Shaping a minibinder against a Planococcus histidine kinase

How can a small helical protein grip a surface where oily side chains lie beside charged ones? Burying hydrocarbon is usually favorable, while taking a charge out of water is costly unless it finds a partner. This site on a histidine kinase from Planococcus presents both kinds of chemistry.

The target sequence, which may be one domain of the protein, is: MDPQQEIKELQDLVAYYQDVIYNMSAPIIPSIVPNTILVPIAGYIFRDRFETIRTKVLDYADGHRDTEQVVFDFTGVTMQDVQSFDFNELALELTQLNSALKLMGLRGIYVGFNPRFVREIVHAGIHVDLEVYTTFRSALQTLLDEREAKLR

The starting minibinder, 88 residues long, is: SYEELRKAFQKTALEIFDRFELEEDEDIQEEIALKLLKEFIEEVESSGASEEDIQTAKDILEYFRQRRKEGVKPEEALAEIYIKYFLN

Predicted structure:
């Protein structure tokens, strides 16, 4: 096999898997609640995943200018899935994600945190400046209640 | 005060989480959590806390009991309490 052809084939394979990883990292689901998208996060959290999440969500919102709220659902993330991070690194990543959303006029909402992550918040005694709910249902109920108040 | 209540609960919650690492049986975990949450209420009552803070401490125990009846794991119920009463 020609060495240059083998290199090309490996490069194409790498590009294919990079695209697969990008598409799996931040699925975006339009919610039945107006102006709201759901971003379910599941599986392994590699180091650059939060940057991918940020990029994909902001690209979506740029193409869908009526987007106002983003609900990130971490129910599918285990402690093993975040084992490459310590608590302070995870807190920083979430804060940076949320700050980027706020700069673009988006409200970030975070649900489904693993109880062990909540334990770390309790242990640190720090205020996490994020809008957090226990479940997706709780977050949606809050959004629906707000919408009712506006229509009055 | 809210901060005094939060600190008291923080101490209790961390003890419960530590005990859960030593015990995986959910029924035993529930017994441990109920015992320590009752001690938390007694501590709040004895500290000269407001009636509102005492009621919040009691509501926390009832929330744990109700979520356990609904099949939520003890560790998850404890995490929900912190989110509900002290984070949001």
């Amino acid at each position: 096999m020609d060495p240059q052809q083998e290199i090309k084939e490996l490069q194409d394979l790498v590009a294919y898997y990079q695209d697969v990883i990008y598409n799996m990292s931040a699925p975006i689901i339009p919610s039945i609640v107006p102006n709201t998208i759901l971003v379910p996060i599941a599986g392994y959290i590699f180091r650059d995943r939060f940057e991918t999440i940020r990029t994909k969500v902001l690209d979506y919102a740029d193409g869908h200018r009526d987007t106002e709220q983003v609900v990130f659902d971490f129910t599918g993330v285990t402690m093993q899935d975040v084992q490459s991070f310590d608590f302070n690194e995870l807190a920083l990543e979430l804060t940076q994600l949320n700050s980027a959303l706020k700069l673009m006029g988006l409200r970030g909402i975070y649900v489904g945190f693993n109880p062990r992550f909540v334990r770390e918040i309790v242990h640190a005694g720090i205020h996490v400046d994020l809008e957090v709910y226990t479940t997706f249902r709780s977050a949606l109920q809050t959004l629906l209640d707000e919408r009712e108040a506006k229509l009055r | 005060s809210y901060e005094e209540l939060r600190k008291a609960f923080q101490k209790t919650a961390l003890e419960i989480f530590d005990r859960f690492e030593l015990e995986e049986d959910e029924d035993i975990q529930e017994e441990i959590a109920l015992k320590l949450l009752k001690e938390f209420i007694e501590e709040v009552e004895s500290s000269g806390a407001s009636e509102e803070d005492i009621q919040t401490a009691k509501d926390i125990l009832e929330y744990f009991r109700q979520r356990r009846k609904e099949g939520v794991k003890p560790e998850e119920a404890l995490a929900e309490i912190y989110i509900k009463y002290f984070l949001n």

All structures and outcomes here are computed predictions, and real binding may differ. Each round edits the parent, meaning the best design so far. Residues numbered above 100 belong to the target, and all others named here belong to the binder.

Would one expect the F17E/E75Y variant to bind less well than the parent? Yes, far weaker binding is predicted. In the parent, Phe17 on helix 1 rests against the target's Arg119, while Glu75 on helix 4 touches Pro115 and forms a salt bridge with Arg116. The variant cannot be placed reliably on the target, and neither edit can be blamed alone.

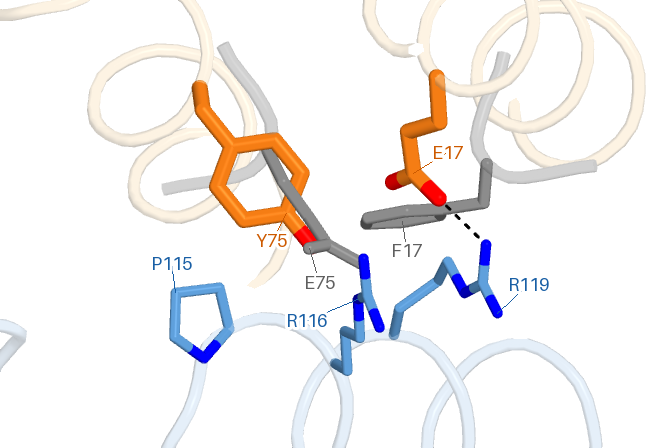
F17E/E75Y near Pro115, Arg116 and Arg119, with old side chains in gray, new ones in orange and target residues in blue. Here and below, any dashes link polar atoms that lie close in one sampled model; the description keeps to bonds found in a majority of the models.

Does the F17L variant bind less or more avidly than the parent? Much less avidly, in the prediction, and with no dependable bound arrangement. Leucine is still hydrophobic, so the loss suggests that Arg119 is better served by a broad aromatic face, which can lie along both its hydrocarbon stem and its flat, charged tip.

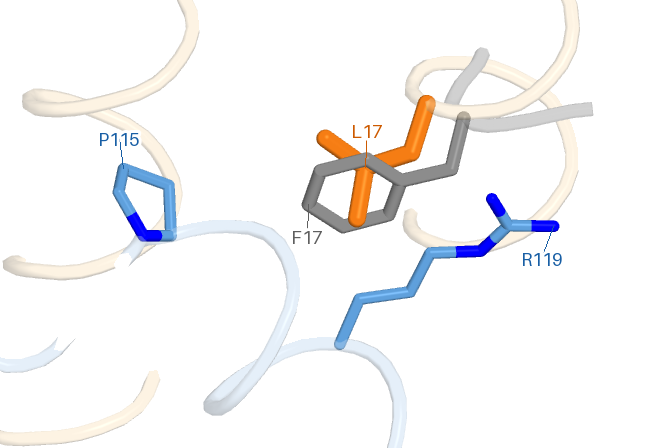
F17L beside the target's Pro115 and Arg119.

What does E75D do to affinity? Nothing meaningful is predicted, and the parent stays. The shorter aspartate still touches Pro115 but gives up the salt bridge to Arg116, which implies that this particular charge pair contributes little.

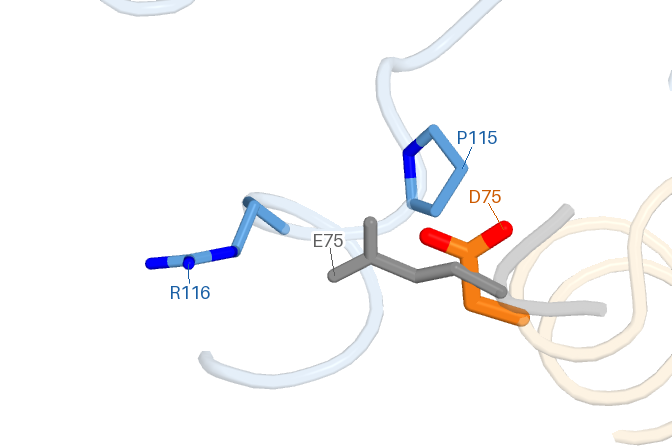
E75D with the target's Pro115 and Arg116.

Does I83L raise, lower or preserve binding? It lowers predicted binding sharply. Ile83, on helix 4, nestles among the target's Val118, Val132, Tyr133 and Thr134, whereas the leucine variant finds no convincing placement. These side chains are isomers that branch at different carbons, so shape appears to matter greatly here.

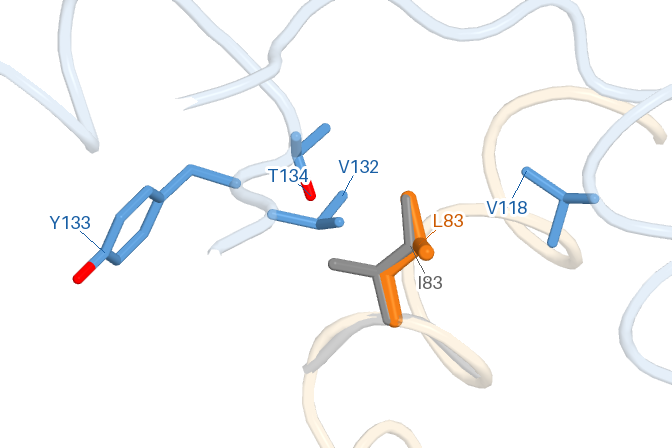
I83L laid onto the parent's pose, with the target's Val118, Val132, Tyr133 and Thr134.

Should we anticipate weaker binding from D27E? No, comparable binding is anticipated, and the edit is not kept. Position 27 lies on helix 2, and neither acid makes a lasting contact with the target. Elsewhere the binder's Leu87 picks up a contact with Ile121, to no evident benefit.

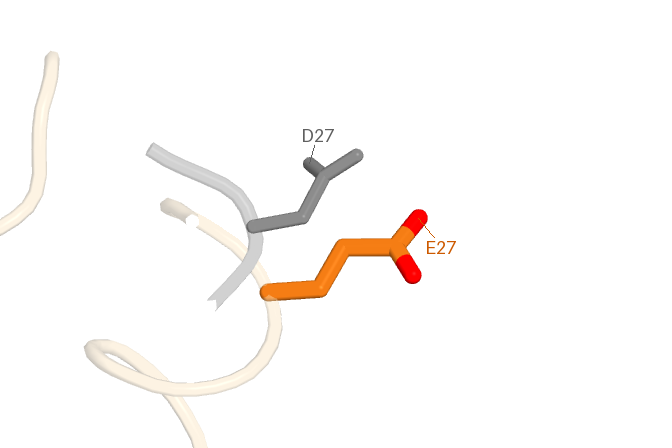
D27E, with no target residue near enough to be drawn.

Is the target held less or more tightly after A79I? Far less tightly, by prediction. The methyl group of Ala79, on helix 4, fits against Pro115 and Val118, and with isoleucine no trustworthy complex emerges. The helix probably passes too close to the target to admit a larger group.

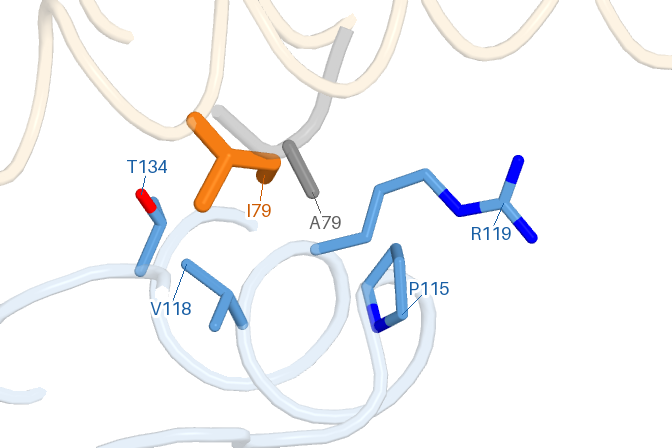
A79I among the target's Pro115, Val118, Arg119 and Thr134.

How does R6N affect affinity? It lowers the computed affinity. Arg6 on helix 1 only grazes the target's Gly125, and asparagine keeps no regular contact. A hydrogen bond from the binder's Gln10 to the backbone of Val122 also disappears, although these changes need not be the whole explanation.

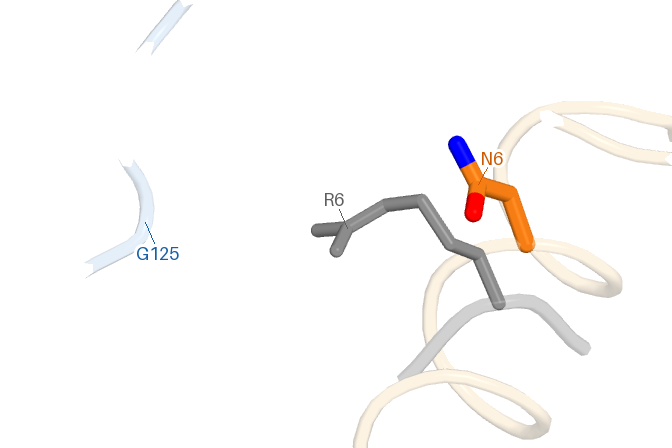
R6N near the target's Gly125.

Is binding raised, lowered or preserved by N88M? Modelled binding is lowered. Asn88, in the binder's terminal loop, leans on Val132 and hydrogen bonds to its backbone. Methionine merely brushes Leu130, Glu131 and Val132, so removing the amide plausibly loosens this end of the binder.

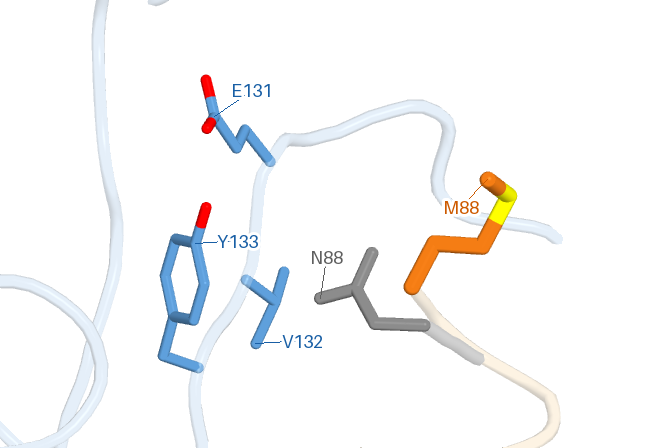
N88M beside the target's Glu131, Val132 and Tyr133.

Would one expect the I83V variant to bind less well than the parent? Yes, weaker binding is expected. Valine reaches the same target residues as isoleucine: Val118, Val132, Tyr133 and Thr134. It shares isoleucine's branch near the backbone, which may be why it fares better than leucine, but with one carbon fewer it probably fills the space less completely.

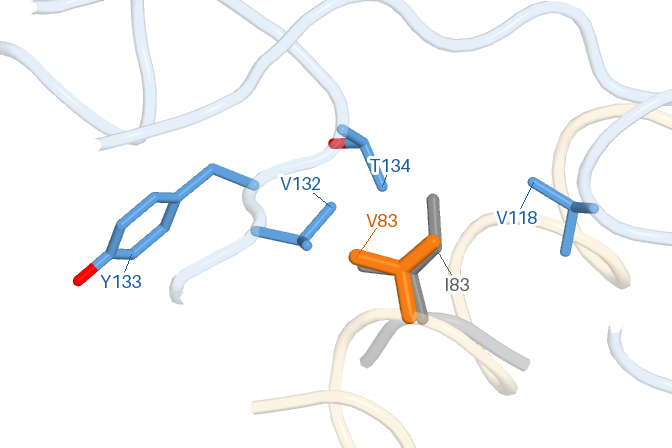
I83V with the target's Val118, Val132, Tyr133 and Thr134.

Does F17W make the binder less or more avid? More avid, by prediction, and this variant becomes the parent. Tryptophan keeps the contact with Arg119 and extends to Val122, consistent with a preference for a wide aromatic surface. The gain comes despite losing Gln10's hydrogen bond to Val122, so that bond seems dispensable.

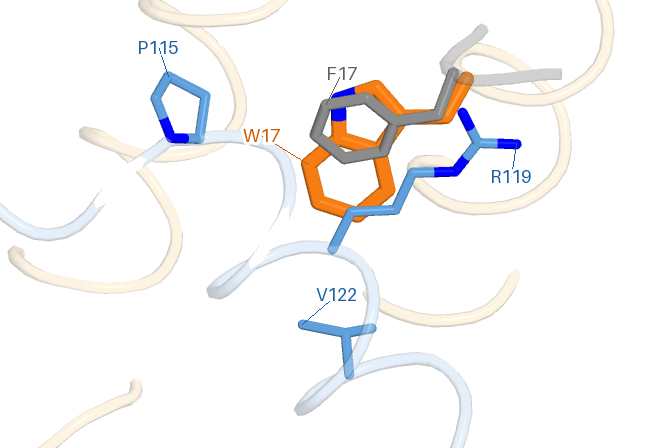
F17W with the target's Pro115, Arg119 and Val122.

What does Q10E do to affinity? It raises predicted affinity and is carried forward with F17W. On helix 1, glutamine and glutamate both lie against Val122, so the contacts do not explain the gain. An extra negative charge may suit a site bearing arginines, though no new salt bridge appears.

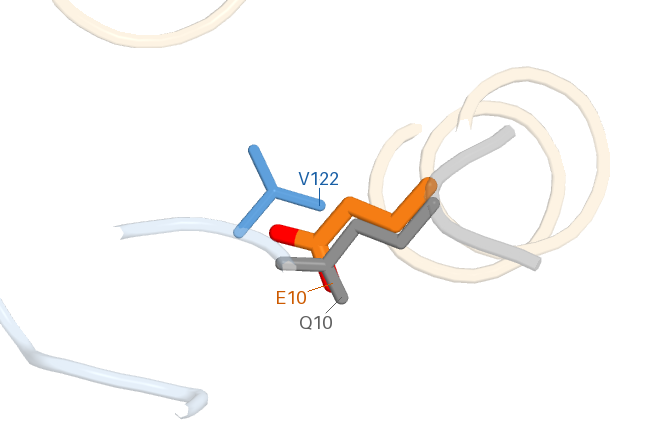
Q10E beside the target's Val122.

Does A13F/E75F raise, lower or preserve binding? It raises computed binding, and both edits join the parent. Ala13 on helix 1 has no persistent contact, whereas Phe13 reaches Arg119 and Val122. Phe75 gives up the salt bridge to Arg116 and only skims Pro115.

The neighboring contacts shift too. The binder's Leu14 now meets Arg119, Trp17 exchanges Val122 for Pro115 and Arg116, and Asp18 and Glu21 lose their salt bridges to Arg119. Packing around that arginine may be worth more than pairing its charge, but the credit cannot be divided between the edits.

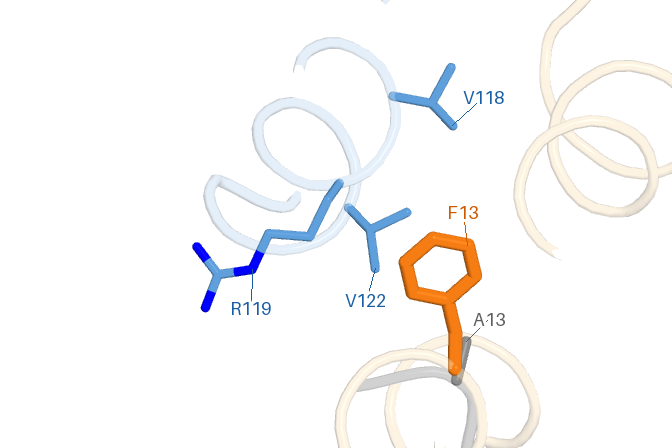
A13F with the target's Val118, Arg119 and Val122.

Should we anticipate weaker binding from L14A/I83E? Yes, much weaker binding is anticipated, and the bound position becomes uncertain. Leu14 on helix 1 covers Arg119, Val122 and His123, a span too wide for alanine. Glutamate at 83 would bring a charge to where isoleucine meets Val118 and Val132. Either edit could be costly.

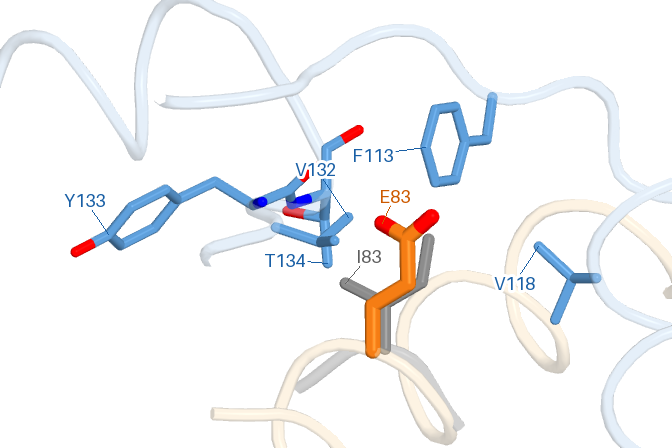
I83E laid onto the parent's pose, with the target's Phe113, Val118, Val132, Tyr133 and Thr134.

Does the F13R/L87M variant bind less or more avidly than the parent? Far less avidly, as modelled, with no reliable fit to the target. Arginine would put a like charge near Arg119, where Phe13 rests. Flexible methionine replaces the loop leucine that touches Ile121 and Val132. Repulsion and looser packing are both plausible, and this round does not separate them.

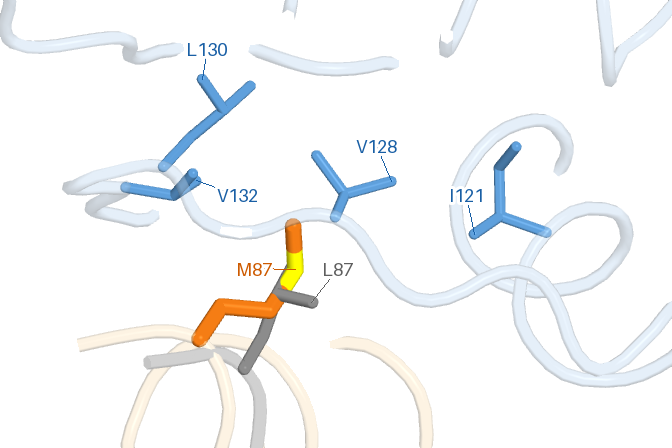
L87M near the target's Ile121, Val128, Leu130 and Val132.

What happens to affinity with F75E/K84G? It is predicted to fall. The restored Glu75, like Phe75, only grazes Pro115, and its old salt bridge does not return. Gly84 loses lysine's light touch on Thr134, and the binder's Leu14 parts from Arg119. Glycine may destabilize helix 4, but its effect is not isolated.

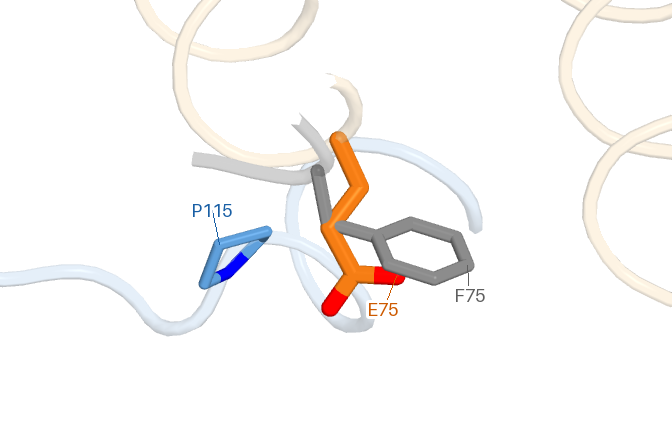
F75E beside the target's Pro115.

Will A79K raise, lower or preserve binding? It lowers predicted binding greatly. Alanine's close fit against Pro115 and Val118 gives way to a complex that cannot be modelled with confidence. As with isoleucine, crowding is a likely cause, and burying lysine's charge could add to the cost.

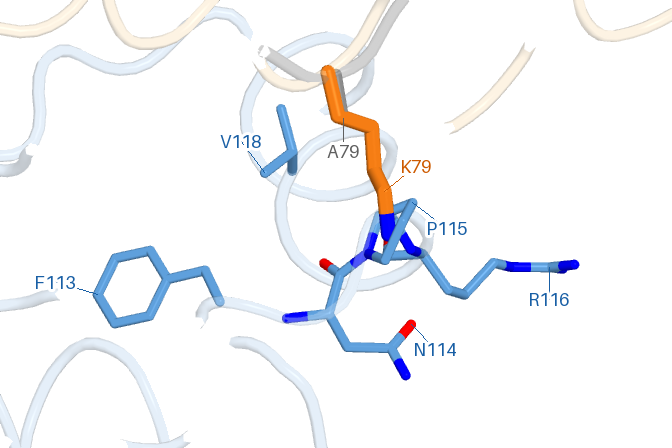
A79K laid onto the parent's pose, with the target's Phe113, Asn114, Pro115, Arg116 and Val118.

Would one expect the D18E variant to bind less well than the parent? No, similar binding is expected, and the parent is unchanged. Asp18 on helix 1 now only brushes Arg119, and glutamate makes no sustained contact, so there seems little to lose.

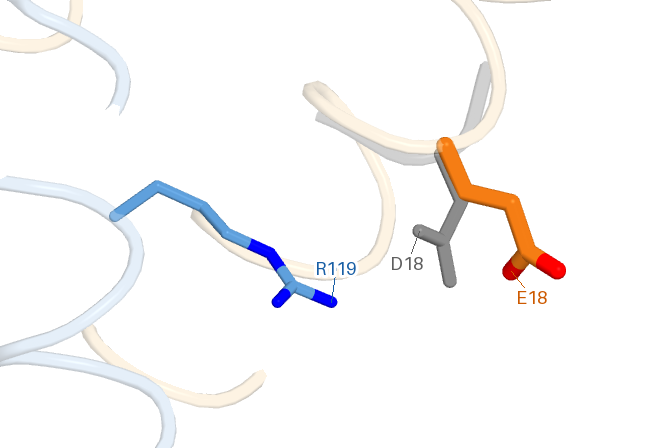
D18E near the target's Arg119.

Is the target held less or more tightly after A79L? Much less tightly, according to the prediction. Leucine still meets Pro115 and Val118, but the binder's Glu76 loses Pro115, Ile83 loses Val118, and Leu87 loses Ile121. A regained salt bridge from Asp18 to Arg119 does not compensate. The extra bulk appears to prop helix 4 away from the target.

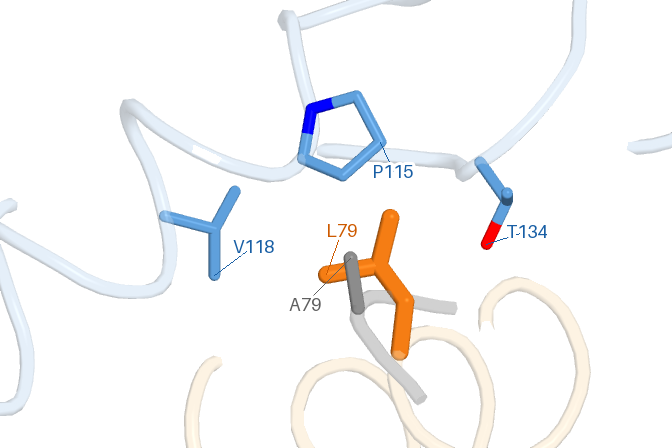
A79L with the target's Pro115, Val118 and Thr134.

The best design carries Q10E/A13F/F17W/E75F and is predicted to bind far better than the start, with a confidently modelled interface. Its sequence is: SYEELRKAFEKTFLEIWDRFELEEDEDIQEEIALKLLKEFIEEVESSGASEEDIQTAKDILEYFRQRRKEGVKPFEALAEIYIKYFLN

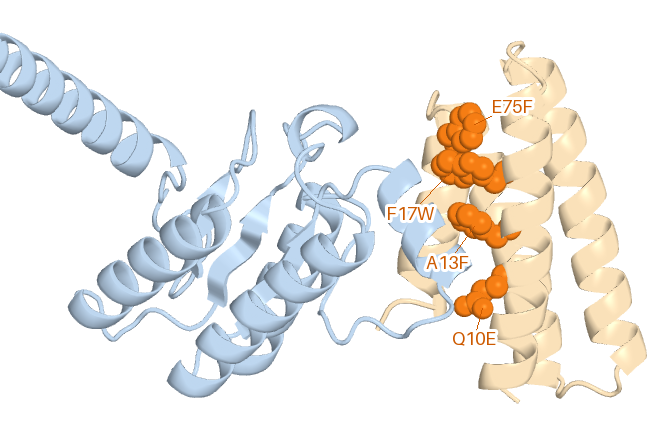
The whole final complex, with the target in pale blue, the binder in pale orange and the side chains that differ from the start as orange spheres.

What, then, does this target want from a binder? On helix 1, the predictions favor broad nonpolar side chains. Phe13, Leu14 and Trp17 gather around the target's Arg119 and together reach Pro115, Arg116, Val122 and His123. Position 17 does best with an aromatic ring, especially tryptophan, while the support for Phe13 and Leu14 comes from paired edits. Acids flank this cluster, with Glu10 against Val122 and Glu21 paired with Arg116.

On helix 4, the predictions favor an exact fit: a small alanine at 79 against Pro115 and Val118, and isoleucine at 83 among Val118, Val132, Tyr133 and Thr134. The binder's Glu76, Glu80 and Tyr82, with Leu87 in the following loop, complete the surface, and asparagine is preferred to methionine at 88. The changes to avoid are added bulk at 79, a different shape at 83, loss of the ring at 17 and, less certainly, charges within either nonpolar cluster.